# Nanobody design against a Bradyrhizobium HTH cro/C1-type domain-containing protein

Target, from an unclassified Bradyrhizobium: MNKVQRIKSPSGEDMVVLSAADYERLVEAAEDQRDSEIAERSRKAIERGEIETLTSAEAKELLATKSPLAFWRNKRGLTQGALSKASGVAQGFISEIEAGNKPGTAATLKKLATVLKLTVDDLI

Starting nanobody, numbered sequentially along the chain: QVQLQESGGGLVQAGGSLRLSCAASGNIAKMFFIGWYRQAPGKEREFVAGILSWLYLSADSVKGRFTISRDNAKNTVYLQMNSLKPEDTAVYYCAARERGESTVYWGQGTQVTVSS

Structure prediction before any mutation:
């Protein structure tokens, strides 16, 4: 990388001037490094058992499900009653969330996600 | 409506590597699911790897060899395939489903052929 020219923005921020080719080269190099780091982190996560494994049948079910909560509860081998006991969420409320009758509050979904070893976003 | 375009397929020798890309027209950071399936001739389409929010999903058959990743700024999902085997030969499809919707969108597929 050659020496770069520096300028000030109208608001006084320090800025640099790069050719489009140099900018594109820097972006590509950063992407390549990020991709390598992501691949290594994913490999280590698999070694630690942090990546979830699905069969083709499970992945098809997950892709089509109207209730991610029901899917993940069944994947964890829990009945609604067992999930209720472990999470402190009433079984009837779990049943209504799975049926699509109630959305669940953020606090309720967090309790369920914690037991299922998921994030709230995985359930909605 | 989400449009998905796969690229990066080709012919490679066993033990080699390929990186597939899936460019999406929708915002991949807000997808319920985005990932990869494959279909070998005469077989059913099978799951390979996917992303559900921040949860990374993998099929047992490719665990440790294939790595899925995403670049939200480029609206693109990648499948890094290492240690390729002839049995990985298939058409690889990108698939996505938006949060709150039931429709699954599929790309047209990209051919991966692994020779001995």
């Amino acid at each position: 990388m050659n020496k770069v020219q520096r300028i000030k923005s109208p608001s006084g921020e320090d800025m640099v001037v790069l050719s489009a080719a140099d900018y594109e080269r820097l972006v590509e190099a950063a992407e390549d490094q990020r991709d390598s780091e992501i691949a290594e982190r994913s490999r280590k996560a698999i070694e630690r058992g942090e990546i979830e494994t699905l069969t083709s049948a499970e992945a098809k079910e997950l892709l089509a499900t109207k209730s991610p909560l029901a899917f993940w509860r069944n994947k964890r081998g829990l009945t609604q009653g067992a999930l209720s006991k472990a999470s402190g969420v009433a079984q009837g409320f779990i049943s209504e969330i799975e049926a699509g009758n109630k959305p669940g509050t953020a606090a309720t979904l967090k309790k369920l996600a914690t037991v299922l070893k998921l994030t709230v976003d995985d359930l909605i | 409506q989400v449009q998905l375009q796969e690229s990066g397929g080709g012919l490679v020798q066993a033990g080699g590597s390929l990186r597939l890309s899936c460019a999406a027209s929708g915002n991949i950071a807000k997808m319920f699911f985005i990932g990869w399936y494959r279909q070998a001739p005469g077989k059913e389409r099978e799951f390979v790897a996917g992303i559900l929010s921040w949860l990374y999903l993998s099929a047992d058959s490719v665990k440790g060899r294939f790595t899925i990743s995403r670049d939200n700024a480029k609206n693109t999902v990648y499948l890094q395939m290492n240690s390729l085997k002839p049995e990985d030969t298939a058409v690889y499809y990108c698939a996505a489903r938006e949060r709150g919707e039931s429709t699954v969108y599929w790309g047209q597929g990209t051919q991966v052929t692994v020779s001995s």

All structures and binding outcomes here are predictions from modelled interfaces, not measurements.

## Round 1: L55Y

L55Y scored below the starting design, which remained the current lead. Leu55, in the binder's CDR2, had rested against target Glu52 and Trp72. A rigid phenol ring may have fitted there less well, though the variant could not be placed reliably.

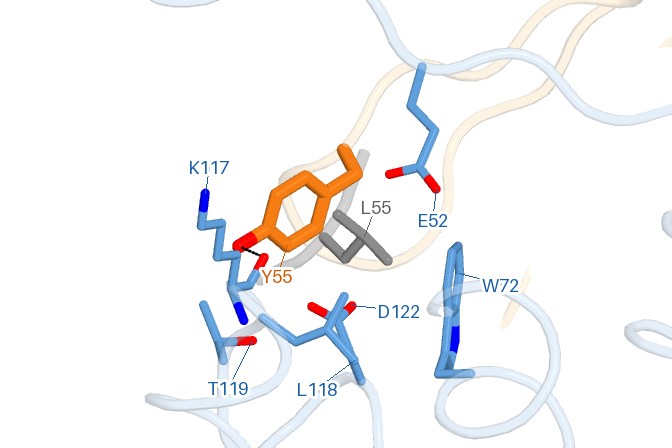
L55Y near target Glu52, Trp72 and Asp122, with the old side chain in gray, the new one in orange and target residues in blue. Each close-up shows one of several predicted models, with close polar atoms joined by dashes; the discussion ignores those that don't recur across predictions.

## Round 2: F32D + L55V

Predicted affinity fell sharply with F32D + L55V. Binder Phe32, in CDR1, had covered target Leu62 and Pro68, a nonpolar patch ill suited to aspartate, while valine shortened the side chain facing target Trp72. With the binding mode uncertain, either swap could have been responsible.

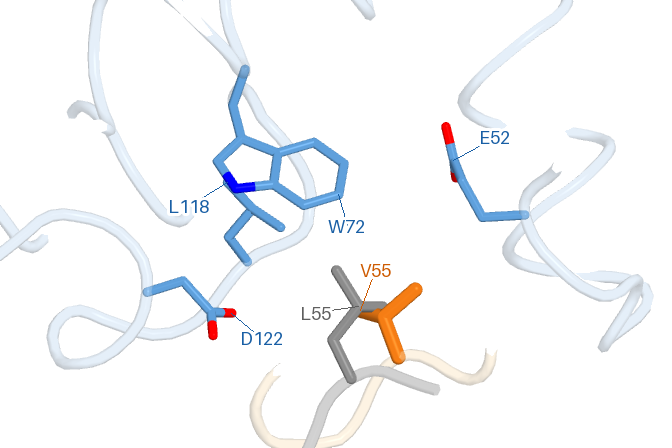
L55V beside target Glu52 and Trp72.

## Round 3: S58R + R97Y

S58R + R97Y made the modelled interaction much weaker. Binder Ser58, in CDR2, had paired its backbone with target Glu52 and Leu54. Arg97, in CDR3, had hydrogen-bonded to the backbone of target Leu63 and Thr65, which tyrosine would struggle to reproduce. No dependable structure emerged to check this.

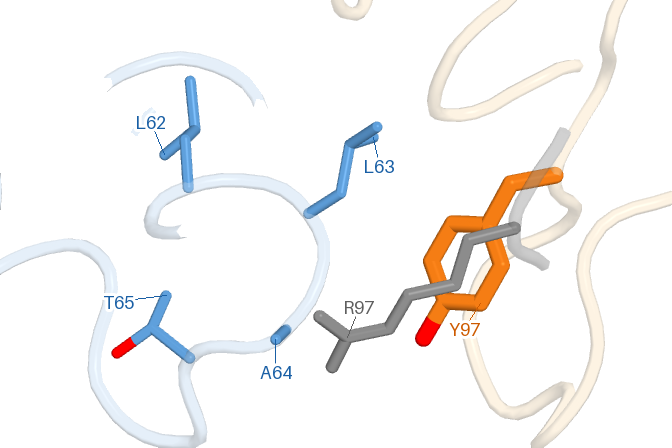
R97Y near target Leu63 and Thr65.

## Round 4: R99P + V104N

These CDR3 swaps scored far below the current lead and left the docking unresolved. Binder Arg99 had hydrogen-bonded to the backbone of target Asp121 and Ile124, and Val104 had touched target Leu63. Proline cannot donate hydrogen bonds and asparagine is polar, so both contacts plausibly suffered.

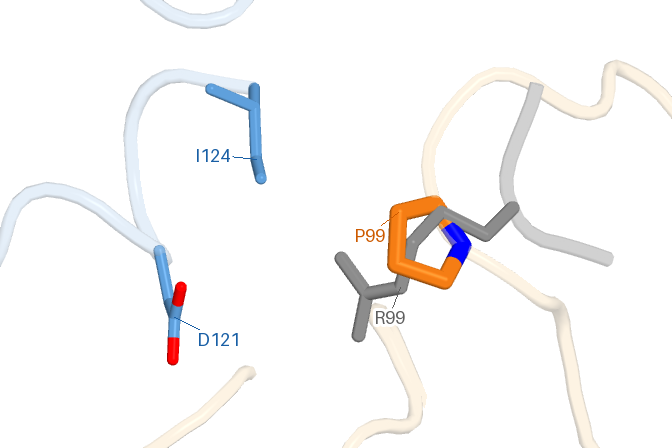
R99P near target Asp121 and Ile124.

## Round 5: F32K

F32K alone decreased predicted affinity. Although the variant's placement was uncertain, the result suggested that target Leu62 and Pro68 preferred a broad nonpolar ring to a flexible, charged chain.

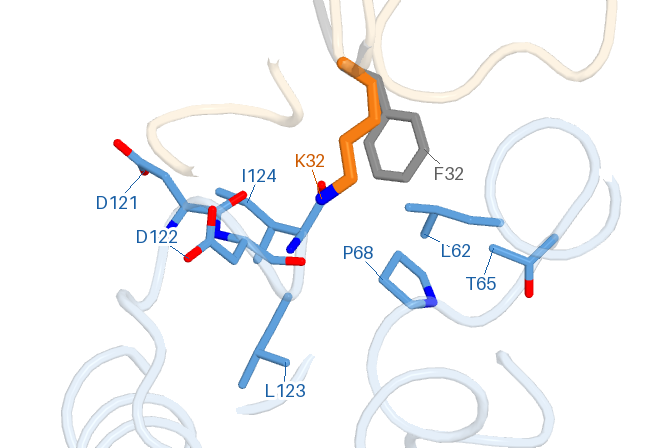
F32K overlaid on the earlier pose, near target Leu62, Thr65 and Pro68.

## Round 6: F32I + L55S

The modelled interaction weakened greatly with F32I + L55S, and no trustworthy complex resulted. Isoleucine kept binder position 32 hydrophobic but lacked the flat ring, while serine offered little surface to target Trp72. Their separate effects were unknown.

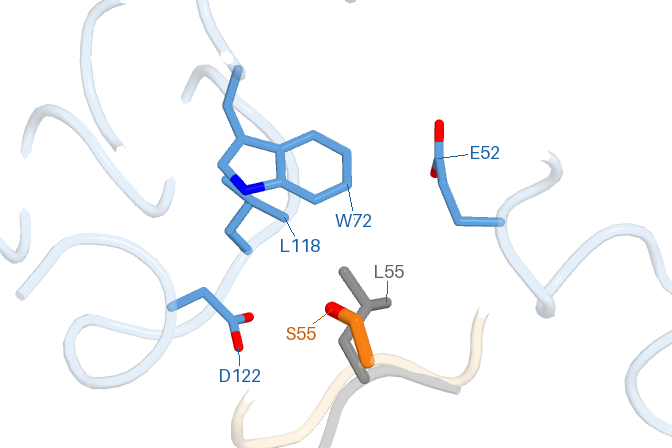
L55S overlaid on the earlier pose, near target Glu52 and Trp72.

## Round 7: Y56L + S58G

Y56L + S58G scored above the starting design and became the current lead. In CDR2, binder Leu56 lay against target Ile51 and bonded backbone to backbone with Glu52, just as tyrosine had. Gly58 kept the main-chain pairing with target Glu52 and Leu54. These unchanged contacts did not explain the gain.

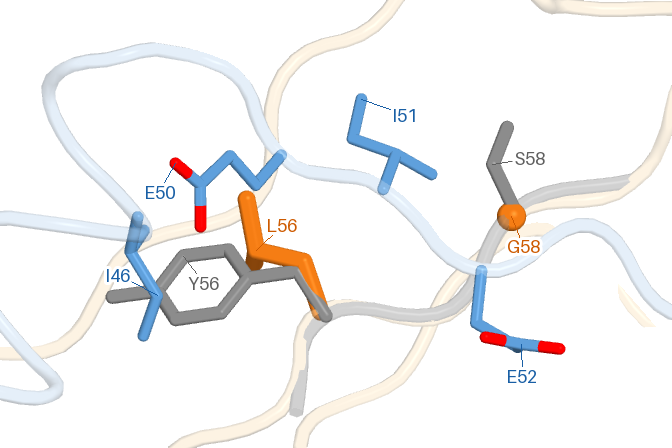
Y56L + S58G near target Ile46, Ile51 and Glu52, with the old binder overlaid on the new pose.

## Round 8: L55F + R97Y

Predicted affinity dropped steeply with L55F + R97Y, leaving no credible pose. The pair put a ring at binder position 55, beside target Trp72, and removed the arginine that bonded to target Leu63 and Thr65. Both changes echoed earlier losses, but neither was isolated here.

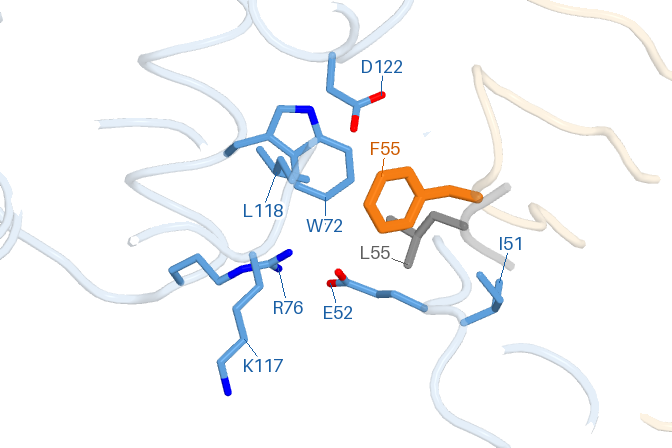
L55F near target Glu52, Trp72 and Leu118.

## Round 9: F32M + L57T

This pair scored far below the current lead. Binder Leu57, in CDR2, had nestled against target Glu52, Leu54 and Trp72, where threonine would supply less hydrophobic surface. Methionine also replaced the ring over target Leu62 and Pro68. The structure was too uncertain to separate these effects.

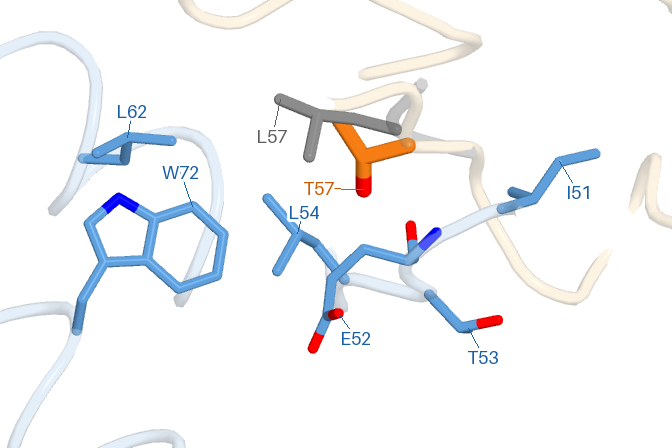
L57T overlaid on the earlier pose, near target Glu52, Leu54 and Trp72.

## Round 10: F33M + L55N

F33M + L55N weakened the modelled interaction. In CDR1, binder Phe33 had touched target Leu63, and Met33 reached Leu62 as well. Binder Asn55 gained a hydrogen bond to target Asp122 but gave up leucine's contacts with Glu52 and Trp72. The lost packing may have outweighed both additions.

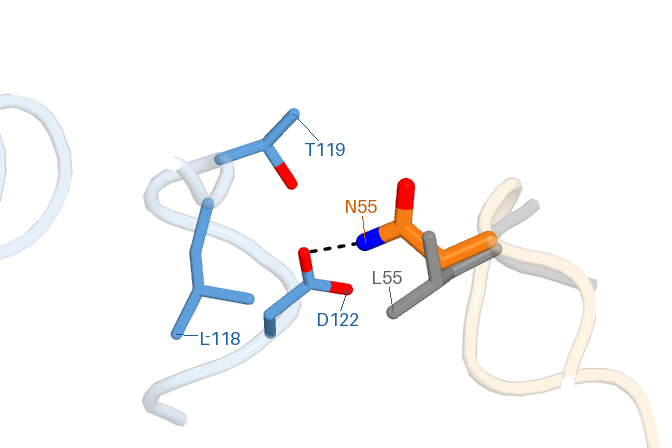
L55N near target Leu118, Thr119 and Asp122, with the old binder overlaid on the new pose.

## Round 11: W54P + L55M

A large decrease in predicted affinity followed W54P + L55M. Binder Trp54 had leaned on target Arg43, and Leu55 on Glu52 and Trp72. Proline may have distorted CDR2 by restricting its backbone, but the variant had no reliable placement and methionine could also have contributed.

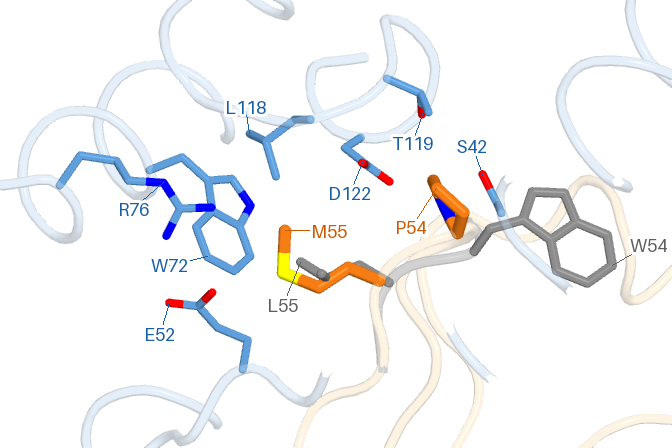
W54P + L55M overlaid on the earlier pose, near target Trp72, Thr119 and Asp122.

## Round 12: L57R + G100L

L57R + G100L scored far below the current lead, with no convincing binding mode. Arginine brought a charge to the binder position facing target Leu54 and Trp72, probably a poor match. Gly100, in CDR3, had made no consistent target contact, though leucine could have altered the loop's shape.

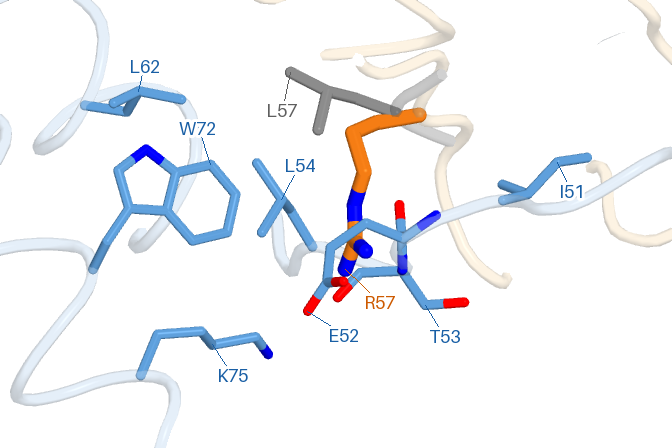
L57R overlaid on the earlier pose, near target Glu52, Leu54 and Trp72.

## Round 13: F33I + W54D

Predicted affinity increased with F33I + W54D, and the variant became the current lead. Binder Ile33 touched target Leu62 as well as Leu63. Binder Asp54 exchanged tryptophan's contact with target Arg43 for hydrogen bonds to Thr119 and Asp122, the latter through the backbone, despite sitting near the like charges of Asp121 and Asp122.

Elsewhere, binder Ser53 engaged target Asp121 and Trp106 reached Leu63, while binder Leu52 left Leu62. Either swap might have driven the gain.

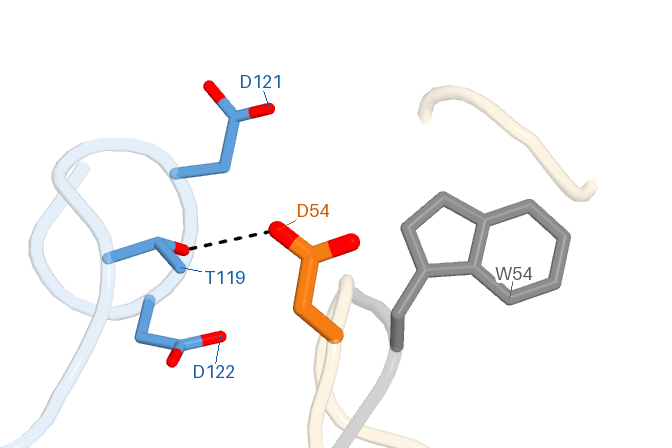
W54D near target Thr119, Asp121 and Asp122, with the old binder overlaid on the new pose.

## Round 14: L57F

On its own, L57F made the modelled interaction much weaker. Binder Phe57 kept target Glu52 and Leu54 but traded Trp72 for Leu62. Binder framework residue Phe47 also lost target Leu54, and binder Asp54 lost Thr119. The larger ring seemed to unsettle its neighbours, suggesting that fit mattered here as well as hydrophobicity.

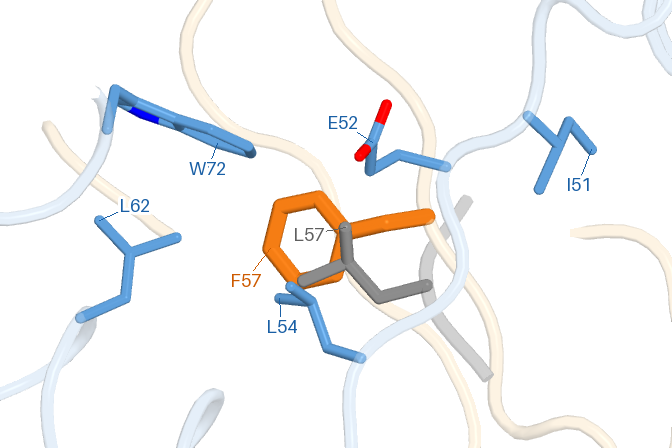
L57F among target Glu52, Leu54, Leu62 and Trp72.

## Round 15: G58Y

G58Y scored about level with the current lead and was not kept. Binder Tyr58 preserved the backbone pairing and added contact with target Ile51, while nearby binder residues reached target Glu50 and Thr53. However, binder Tyr37 lost target Leu63 and Asp54 lost Thr119, so gains and losses may have cancelled.

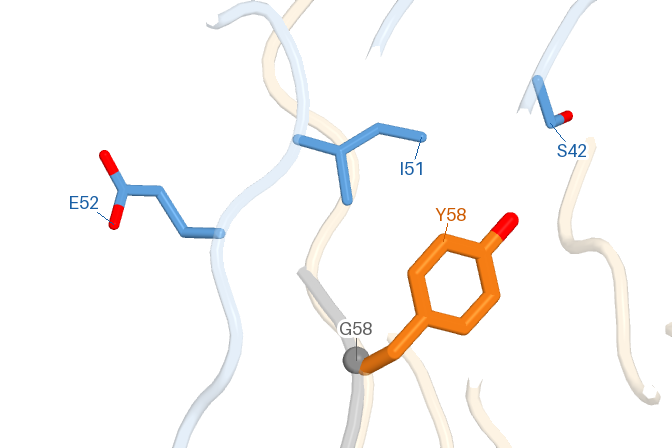
G58Y near target Ser42, Ile51 and Glu52, with the old binder overlaid on the new pose.

## Round 16: L52F + L55R

The modelled interaction grew stronger with L52F + L55R, which became the current lead. In CDR2, binder Phe52 kept leucine's contacts with target Trp72 and Asp122 and added Leu62. Binder Arg55 left target Glu52 but lay along Trp72 and Leu118, hydrogen-bonded to the Lys117 backbone and formed a salt bridge with Asp122.

Unlike asparagine in round 10, arginine combined packing with polar bonding. Together with the new ring, this may have offset its closeness to positively charged target Arg76 and the loss of binder Tyr37's contact with Leu63 and Ser53's with Asp121.

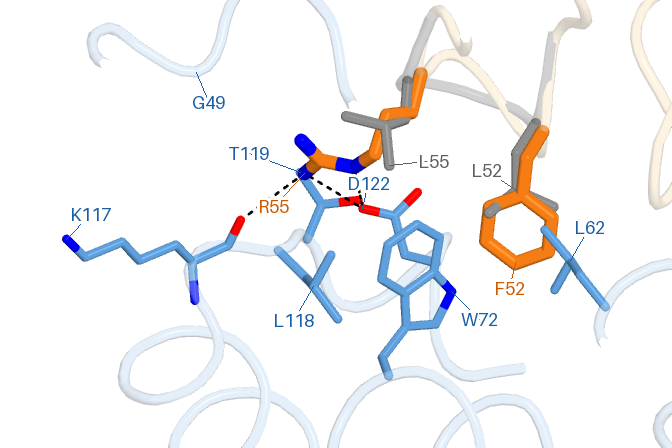
L52F + L55R near target Leu62, Trp72, Leu118 and Asp122, with the old binder overlaid on the new pose.

## Round 17: I33F + G58S

I33F + G58S, which restored two starting residues, lowered predicted affinity. Binder Phe33 touched target Leu63 but not Leu62. Ser58 kept its backbone pairing, yet binder Leu56 lost its bond to target Glu52 and Phe47 lost its hold on target Ser56. The contacts lost in round 16 by binder Tyr37 and Ser53 returned, apparently without compensating.

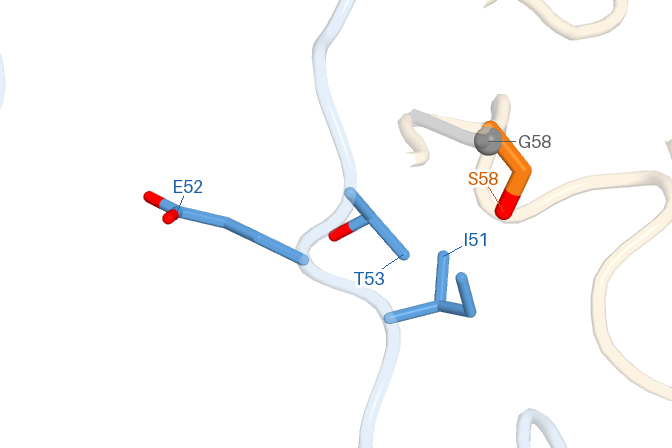
G58S near target Ile51, Glu52 and Thr53, with the old binder overlaid on the new pose.

## Round 18: S53H

S53H scored above the current lead and replaced it. In CDR2, binder Ser53 had touched and hydrogen-bonded to target Asp122. His53 lay against both Asp121 and Asp122 and bonded to the backbone of Asp121 and Ile124, so its longer reach probably helped. Binder Arg99 gave up its bond to target Ile124 and gained a salt bridge with Asp121.

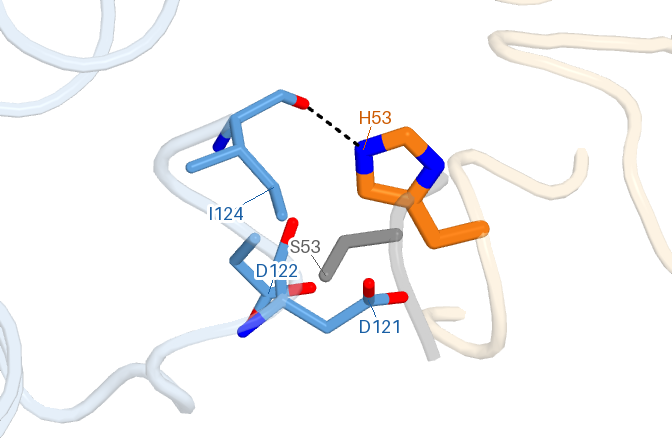
S53H beside target Asp121, Asp122 and Ile124.

## Final design

The round 18 variant was the best overall, scoring far above the start with a confidently predicted interface. It carried F33I + L52F + S53H + W54D + L55R + Y56L + S58G.

Final sequence: QVQLQESGGGLVQAGGSLRLSCAASGNIAKMFIIGWYRQAPGKEREFVAGIFHDRLLGADSVKGRFTISRDNAKNTVYLQMNSLKPEDTAVYYCAARERGESTVYWGQGTQVTVSS

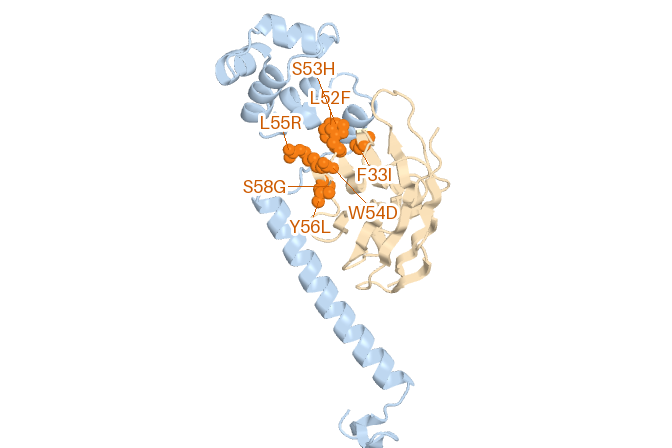
The final complex, with the target in pale blue, the binder in pale orange and side chains that differ from the start as orange spheres.

## What this target wants from a binder

The predictions favored hydrophobic cover over target Leu62, Leu63, Pro68 and Trp72, supplied by binder Phe32, Ile33, Phe52 and Val104. Binder Leu57 and Phe47 covered target Leu54. Leu56 and Gly58 paired with the backbone of target Glu52 and Leu54, and position 58 also tolerated tyrosine.

At the target's acidic C-terminal end, the models preferred long or ring-shaped hydrogen-bond donors: binder His53, Arg55 against Asp122, and Arg99 against Asp121. Binder Arg97 held the backbone of target Leu63 and Thr65. Binder Asp54 was retained but made no steady contact in the final model.

Single swaps argued against lysine at binder position 32, tyrosine at 55 and phenylalanine at 57. On the less direct evidence of paired swaps, the predictions also disfavored other replacements of Phe32 or Leu57, small side chains at 55, proline at 54, and loss of Arg97, Arg99 or Val104.